# Mutating a minibinder against a DUF7668 domain

The surface we looked at belongs to a DUF7668 domain-containing protein from Alphaproteobacteria. Our 89-residue binder covered a stretch of strands and neighbouring loops, where valines and a leucine lay among charged side chains. All structures and binding outcomes here came from computation, and none was measured.

The target: MLTTDVETTIRRIIVAVSMGDYRSAFAEVGQSRCSAEDLSRAISDYGRAFSAPPFDDWDVVAVGNEVGREWSVRAPLWSQSEGGRSDLELRLTVVEVDGATSIELDDILVA

The starting binder: EWRPYRVFIRDGKYDYPVYLSFSPLEDHVKLKDKTIEELKLAVGDKVYYRNRRGDIYEATITKVLKAEKDGKPMIALDATVRLLKRGRR

The predicted pose of the binder on its target:
């Protein structure tokens, strides 16, 4: 189960990406598989303006990990022009080892 | 790996569709009645999936992991993917 501190951090990442503030998003993660250019291109190609989500609407799956705990988080971005929830989602991995938590930004894509 | 991708497959006994295809020529199928054990997925196997825009990807499995959501068992597949067919959505 994700802790409240981790959930708060994930929420900040989602809001930052939604607003195009990729530097703030990257400051919150331990590593990223995609660049600011990757995020910008995916969002531009999608063609919608995004806003802060009104509530947490995440798909969280616990995944087996040999050395600790792991969760896969899929978080849709929100756009009023699509009636709120969009098909574009941010994918994150959360790993906890010996009480230390790290967040990795994996991808942004149409689910 | 160039582009890791993770796909989740729910156990069909929980009335959740499994949207996979074992052939690039088929639409994905609802595997409602298959258990995780019946799927017999292994590293090196190829599976196919269609996203919400209709893009079809070939995924070569690199890792098979146990997963869980809300007490229900799932499989997580790490894979390398390539686009086979662009969708139109």
């Amino acid at each position: 189960m994700l802790t409240t501190d981790v959930e708060t951090t994930i929420r900040r990442i989602i809001v930052a990406v939604s607003m195009g503030d990729y530097r703030s998003a990257f400051a919150e993660v331990g590593q990223s598989r995609c660049s600011a250019e990757d995020l910008s291109r995916a969002i531009s190609d999608y063609g919608r303006a995004f806003s802060a989500p009104p509530f947490d609407d995440w798909d969280v799956v616990a995944v087996g990990n040999e050395v600790g705990r792991e969760w896969s988080v899929r978080a849709p971005l929100w756009s009023q022009s699509e009636g709120g929830r969009s098909d574009l989602e941010l994918r994150l991995t959360v790993v906890e080892v010996d009480g230390a938590t790290s967040i990795e930004l994996d991808d942004i894509l149409v689910a | 790996e160039w582009r890791p991708y993770r796909v989740f497959i729910r156990d069909g006994k929980y009335d959740y569709p499994v949207y996979l295809s074992f052939s690039p020529l088929e639409d994905h199928v609802k595997l409602k009645d298959k258990t995780i054990e019946e799927l017999k997925l292994a590293v090196g196997d190829k599976v196919y999936y269609r996203n919400r825009r209709g893009d079809i990807y070939e995924a070569t499995i690199t890792k098979v992991l146990k997963a869980e959501k809300d007490g229900k068992p799932m499989i997580a597949l790490d894979a390398t993917v390539r686009l086979l067919k662009r969708g139109r959505r």

Each trial mutated the best design so far, which we'll call the reference.

## Trial 1: R3L and Y5F

As far as predicted binding went, R3L with Y5F was neutral. On the binder's first strand, Arg3 had formed a salt bridge with target Asp107, while Tyr5 had hydrogen-bonded to target Arg91 and rested against Leu109. Leucine and phenylalanine, lacking the charge and the hydroxyl, only grazed Asp107 and Arg91. Neither polar link seemed essential, and the reference stayed.

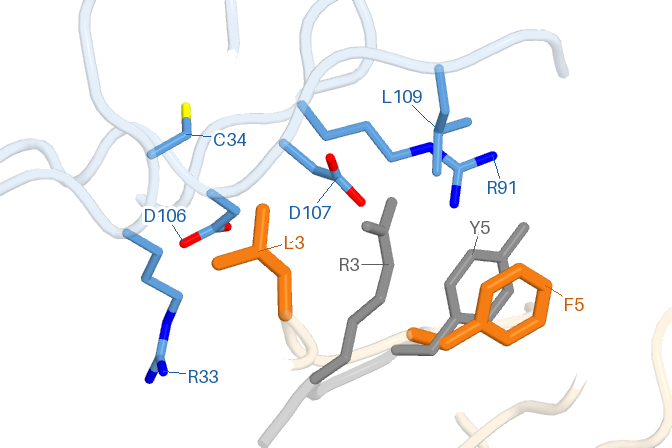
R3L and Y5F near target Arg91, Asp107 and Leu109, with old side chains gray, new ones orange and target residues blue. Only one of the repeated predictions is pictured each time, with dashes for its possible hydrogen bonds; a bond that most other predictions lack is treated as absent in the text.

## Trial 2: P4M and F8I

In this binder, P4M with F8I left modelled binding about the same. Methionine took over proline's contact with target Arg33. Phe8 had covered target Val61, Val63, Ser72 and Arg74, but the smaller isoleucine reached only Val61 and Arg74. New salt bridges, from binder Arg10 and Arg53 to target Asp59 and Asp87 respectively, may have compensated. Neither mutation was kept.

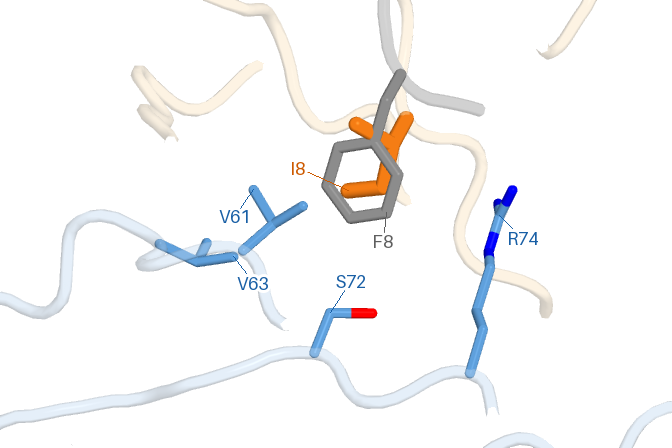
F8I beside target Val61, Val63, Ser72 and Arg74.

## Trial 3: R53W and K66T

With R53W and K66T, the binder was predicted to hold the target more loosely. Thr66 preserved the third strand's backbone hydrogen bond to target Gly64. Trp53 kept arginine's contact with target Val110 and added Tyr46, but neighbouring binder Arg52 lost its packing and backbone bond with target Ala111. Perhaps the bulky ring disturbed that loop.

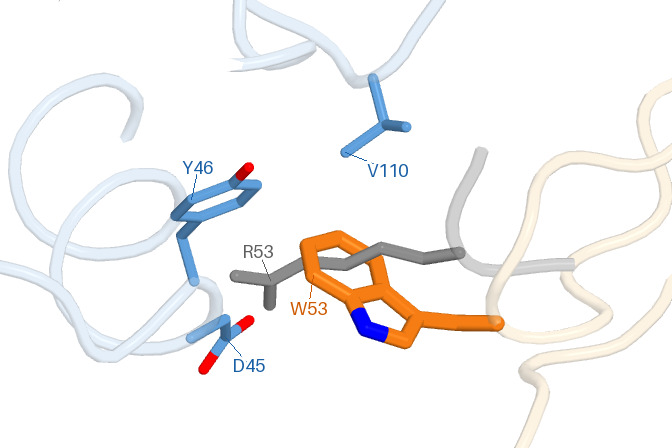
R53W near target Asp45, Tyr46 and Val110, with the old binder laid onto the new pose.

## Trial 4: P4G and K69Q

What P4G with K69Q did to predicted binding was reduce it sharply. Binder Pro4 had touched target Arg33, and Lys69 had paired with target Asp59 while lying against Val61. The variant had no reliable placement, so we can only speculate: glycine may have loosened the first strand, and glutamine could not supply lysine's charge.

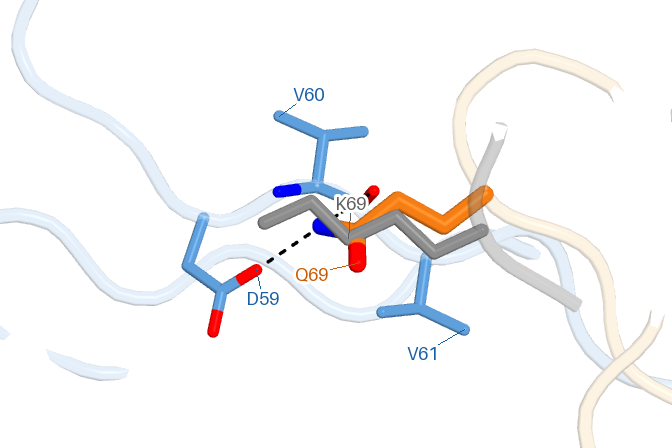
K69Q beside target Asp59, Val60 and Val61.

## Trial 5: R53I and E68L

Carrying R53I and E68L, the binder was severely impaired in computed binding. Binder Arg53 had leaned on target Val110, and Glu68 had bonded to target Ala62, backbone to backbone. Leucine could in principle make that same bond, and with no trustworthy pose to inspect, the loss went unexplained.

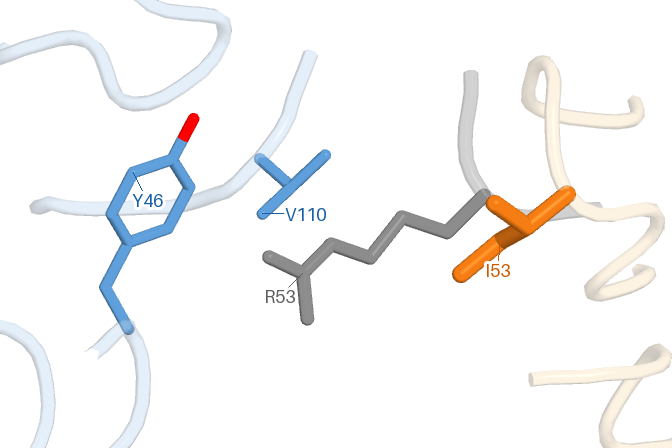
R53I near target Tyr46 and Val110, with the variant laid onto the earlier design's pose.

## Trial 6: A67P and R89L

So here's the deal with A67P and R89L: predicted binding was far worse. Binder Arg89 had no lasting target contact, whereas Ala67 sat against target Val63, between residues making backbone bonds to the target. No convincing pose emerged. Proline, which restricts the backbone and lacks an amide hydrogen, plausibly distorted that strand.

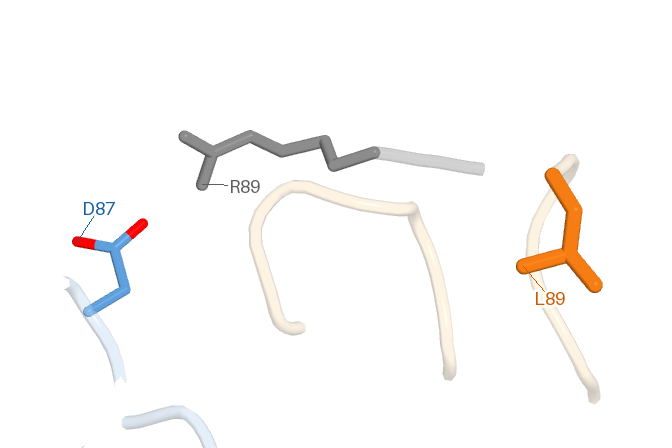
R89L near target Asp87, with the variant laid onto the earlier design's pose.

## Trial 7: D15Y and V18R

For predicted binding, D15Y with V18R was beneficial. Neither binder loop position had touched the target steadily, and Arg18 still didn't. Tyr15, however, lay against target Asp59 and hydrogen-bonded to it. Binder Pro17 also settled on Asp59, and Tyr19 on target Pro76, although Tyr5 lost its hydrogen bond to target Arg91.

Replacing an acid with a hydrogen-bond donor makes sense near an aspartate, but the mutations weren't tested separately. Both entered the new reference.

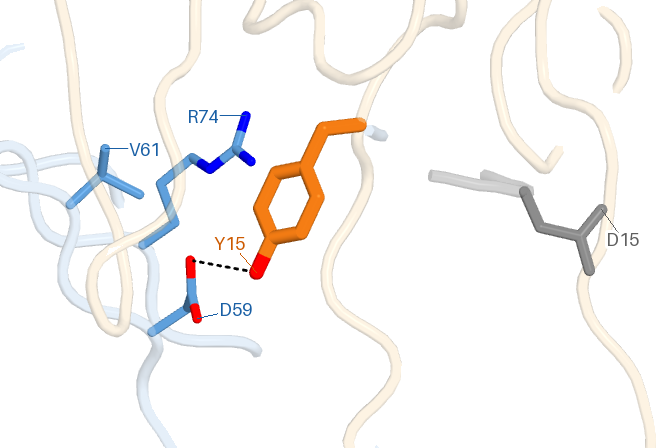
D15Y near target Asp59, Val61 and Arg74, with the old binder laid onto the new pose.

## Trial 8: P17A and S21G

In this binder, P17A with S21G reduced modelled binding. Position 21 made no steady contact either way. Pro17 had nestled against target Asp59 and Arg74, and alanine let go of both. Binder Tyr15 lost its hydrogen bond, and Tyr19 left target Pro76 and Arg85. Both mutations add flexibility, which may have unsettled the loop.

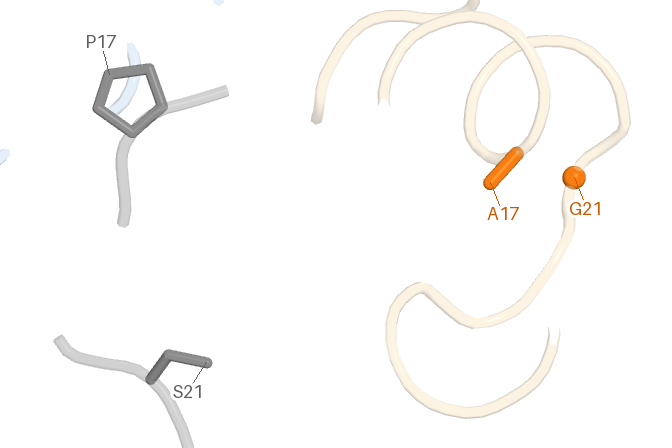
P17A and S21G, with the old binder laid onto the new pose and no target residue close enough to draw.

## Trial 9: K13E and P17A

With K13E and P17A, the binder was expected to bind less tightly. Position 13 stayed clear of the target. Again Ala17 lost proline's contacts and Tyr19 left target Pro76 and Arg85, despite a new hydrogen bond from binder Tyr16 to target Asp59. The repetition suggested that proline's rigid ring organized this loop.

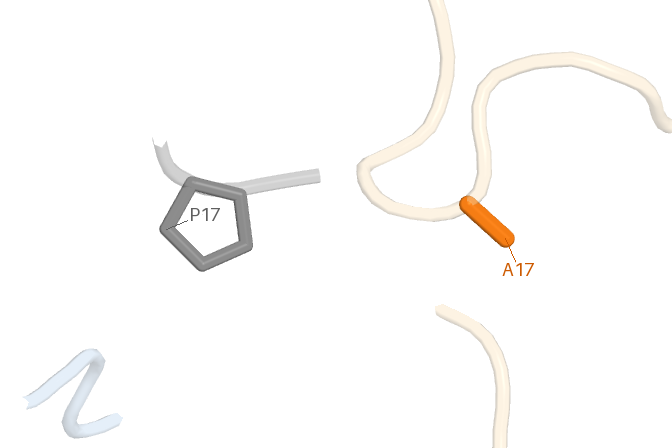
P17A, with the old binder laid onto the new pose and no target residue close enough to draw.

## Trial 10: R3Y and Y19H

What R3Y with Y19H did to computed binding was lower it. Tyr3 lost arginine's salt bridge to target Asp107, and the smaller His19 lost tyrosine's packing against target Asp59, Pro76 and Arg85. Since that bridge had seemed dispensable in trial 1, the loop mutation was the likelier cause.

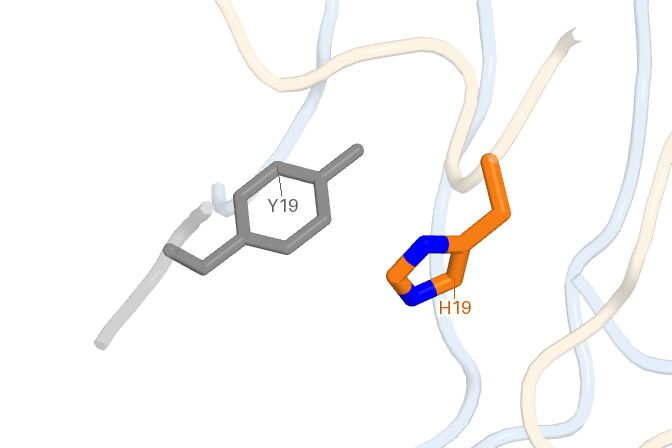
Y19H, with the old binder laid onto the new pose and no target residue close enough to draw.

## Trial 11: R6E and L20P

Carrying R6E and L20P, the binder was greatly impaired in predicted binding. Arg6 had formed a salt bridge with target Glu70. Glu6 hydrogen-bonded to target Ser72 instead, and its backbone bond moved from Arg91 to Arg74. Binder Phe8 lost some packing, and Tyr15 its hydrogen bond. Placing an acid near Glu70 probably hurt, though Pro20, without touching the target, may also have strained the loop.

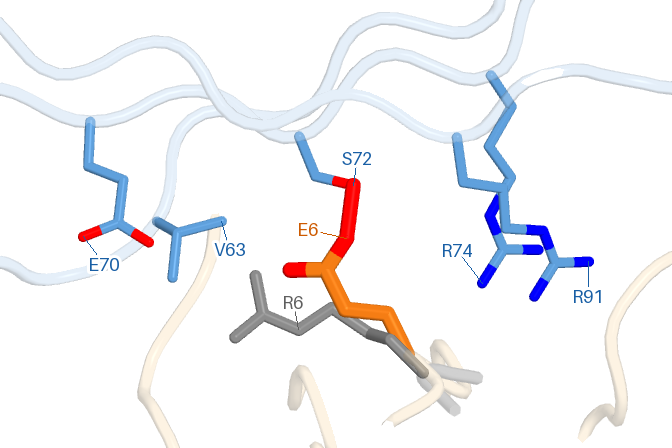
R6E among target Val63, Glu70, Ser72, Arg74 and Arg91.

## Trial 12: K66G and K69L

Here's the story with K66G and K69L: modelled binding was worse. Gly66 kept the backbone bond to target Gly64. Lys69 had offered a salt bridge to target Asp59 and a hydrogen bond to Val60's backbone, while leucine merely brushed Val60. Binder Tyr15 also lost its bond to Asp59. This spot appeared to favor a charged donor.

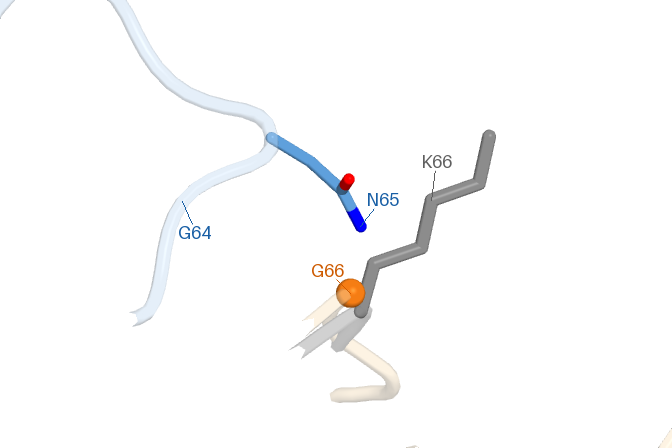
K66G beside target Gly64 and Asn65.

## Trial 13: Y5H and A76Y

As far as predicted binding went, Y5H with A76Y was strongly detrimental. His5 retained the contact with target Leu109 and added a hydrogen bond to Asp107. On the binder's fourth strand, Ala76 had only skimmed target Val63, whereas tyrosine pressed against Val63 and Ser72. The binder shifted, and its Phe8, Tyr15 and Pro17 all lost contacts. The large ring may have acted as a wedge.

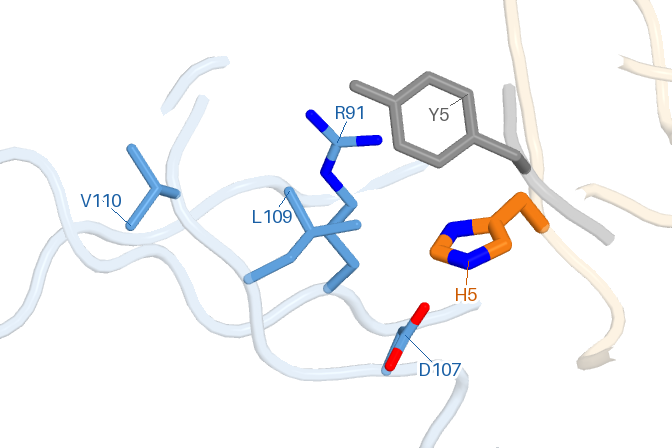
Y5H near target Arg91, Asp107, Leu109 and Val110.

## Trial 14: V29P and V47F

In this binder, V29P with V47F boosted predicted binding. Position 29, in a loop, and position 47, on the second strand, had no steady target contact before or after. The interface therefore offered no explanation, though a stiffer loop or better internal packing was conceivable. Both mutations joined the reference.

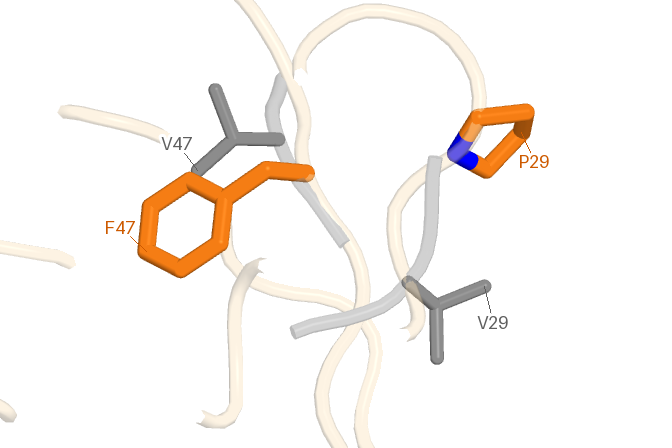
V29P and V47F, with the old binder laid onto the new pose and no target residue close enough to draw.

## Trial 15: R6K and R53L

With R6K and R53L, the binder was modelled as gripping more loosely. Leu53 still touched target Val110. Lys6 kept the backbone bond to target Arg91, but traded the Glu70 salt bridge and Val63 packing for contact with Ser72. Positive charge alone apparently wasn't enough, and arginine's reach may have mattered, although R53L could share the blame.

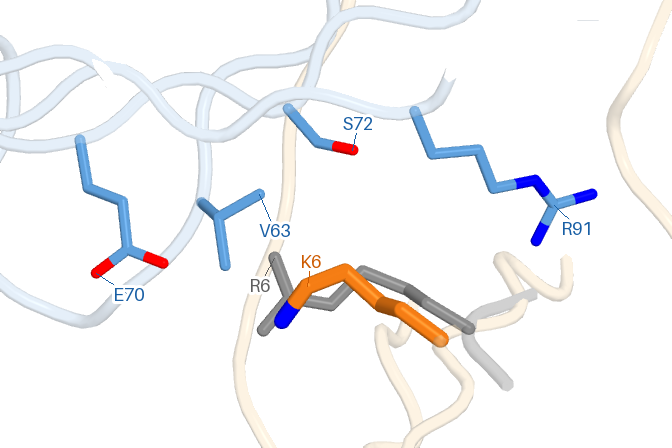
R6K among target Val63, Glu70, Ser72 and Arg91.

## Trial 16: A67R and M74F

What A67R with M74F did to expected binding was cut it drastically. Binder Ala67 had sat lightly against target Val61, Ala62 and Val63, and Met74 against Val61. The variant found no dependable pose. A long, charged arginine and a rigid ring may have crowded this nonpolar patch.

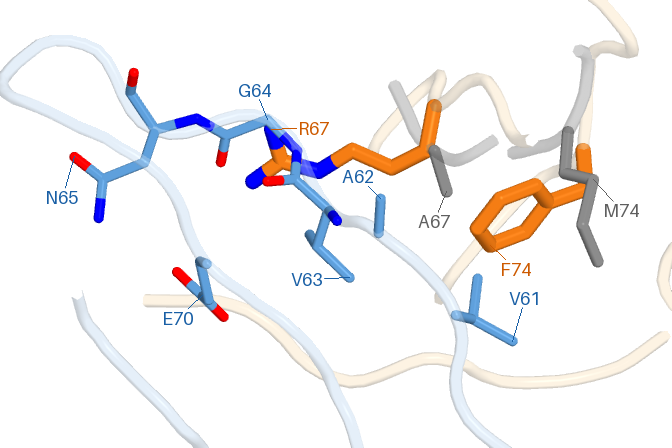
A67R and M74F near target Val61, Ala62 and Val63, with the variant laid onto the earlier design's pose.

## Trial 17: V7L and V43I

Carrying V7L and V43I, the binder was improved in predicted binding. Neither first-strand position 7 nor loop position 43 touched the target steadily, before or after. Yet binder Tyr16 now lay against target Glu89 and Ala111, hydrogen-bonding to Glu89. Slightly larger side chains may have adjusted the fold and repositioned that loop. This became the reference.

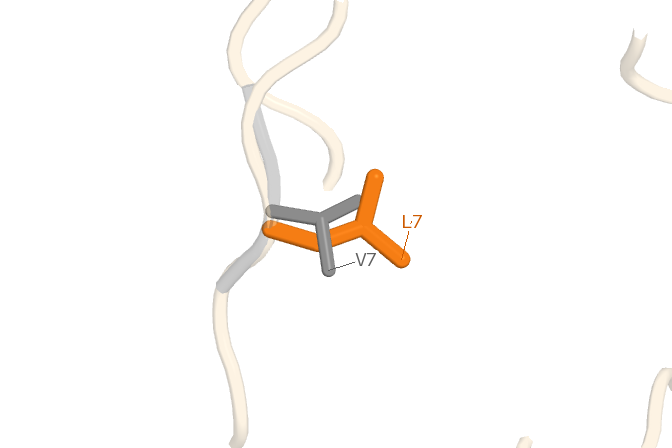
V7L, with no target residue close enough to draw.

## Trial 18: R3Y and K69Y

So here's the deal with R3Y and K69Y: computed binding was worse. Tyr3 again lost the bridge to target Asp107. Tyr69 hydrogen-bonded to target Asp59 and covered Val60 and Val61, but gave up lysine's salt bridge and its bond to Val60's backbone. Binder Phe8 and Tyr15 lost contacts too. A neutral donor seemed an incomplete substitute for lysine.

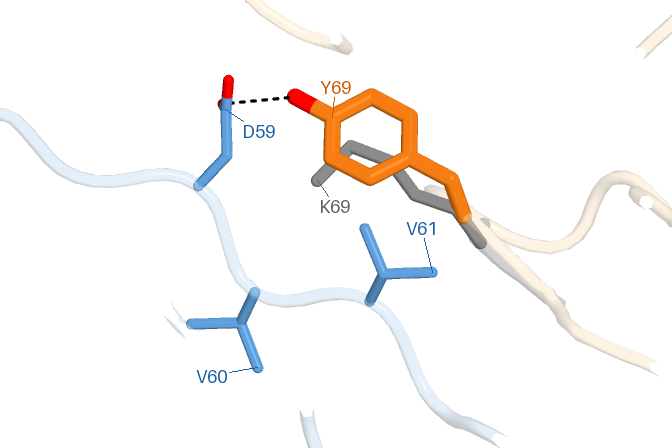
K69Y beside target Asp59, Val60 and Val61.

## The resulting design

The best design came from trial 17 and carried V7L, D15Y, V18R, V29P, V43I and V47F. It was predicted to bind far better than the start, with a confidently modelled interface.

Its sequence: EWRPYRLFIRDGKYYYPRYLSFSPLEDHPKLKDKTIEELKLAIGDKFYYRNRRGDIYEATITKVLKAEKDGKPMIALDATVRLLKRGRR

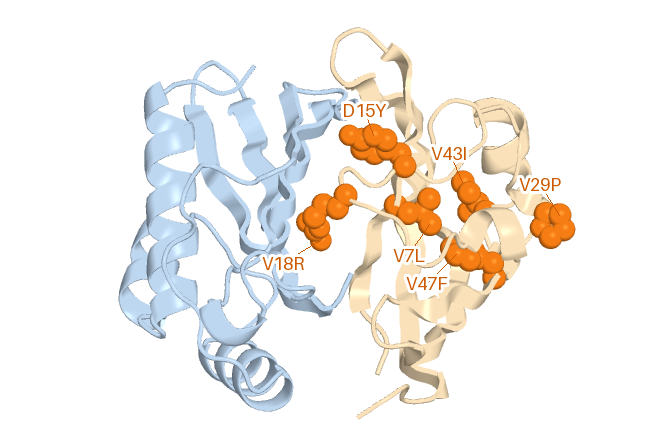
The whole final complex, with the target pale blue, the binder pale orange and side chains that differ from the start as orange spheres.

## What this target wants

Mutations came in pairs, so these preferences are inferences. The predictions favored a binder strand bonded through the backbone at positions 66 and 68 to target Gly64 and Ala62. Target Val61 and Val63 were suited by nonpolar cover from binder Phe8, Leu65, Ala67 and Met74, with small residues at 67 and 76.

Around that patch, the models favored binder Arg6 facing target Glu70, Lys69 facing Asp59, and Arg52 holding Asp87 and Ala111, with Arg53 beside it on Val110. They also favored an aromatic, proline-braced binder loop, with Tyr15 and Pro17 on target Asp59, and Tyr16 and Arg18 reaching target Glu89. The bridge from binder Arg3 to target Asp107 looked more negotiable.

The predictions argued against an acid at binder position 6, a neutral residue at 69, proline at 67, bulk at 67 or 76, and a floppier loop around 17. Above all, they disfavored new contacts that came at the cost of this established fit.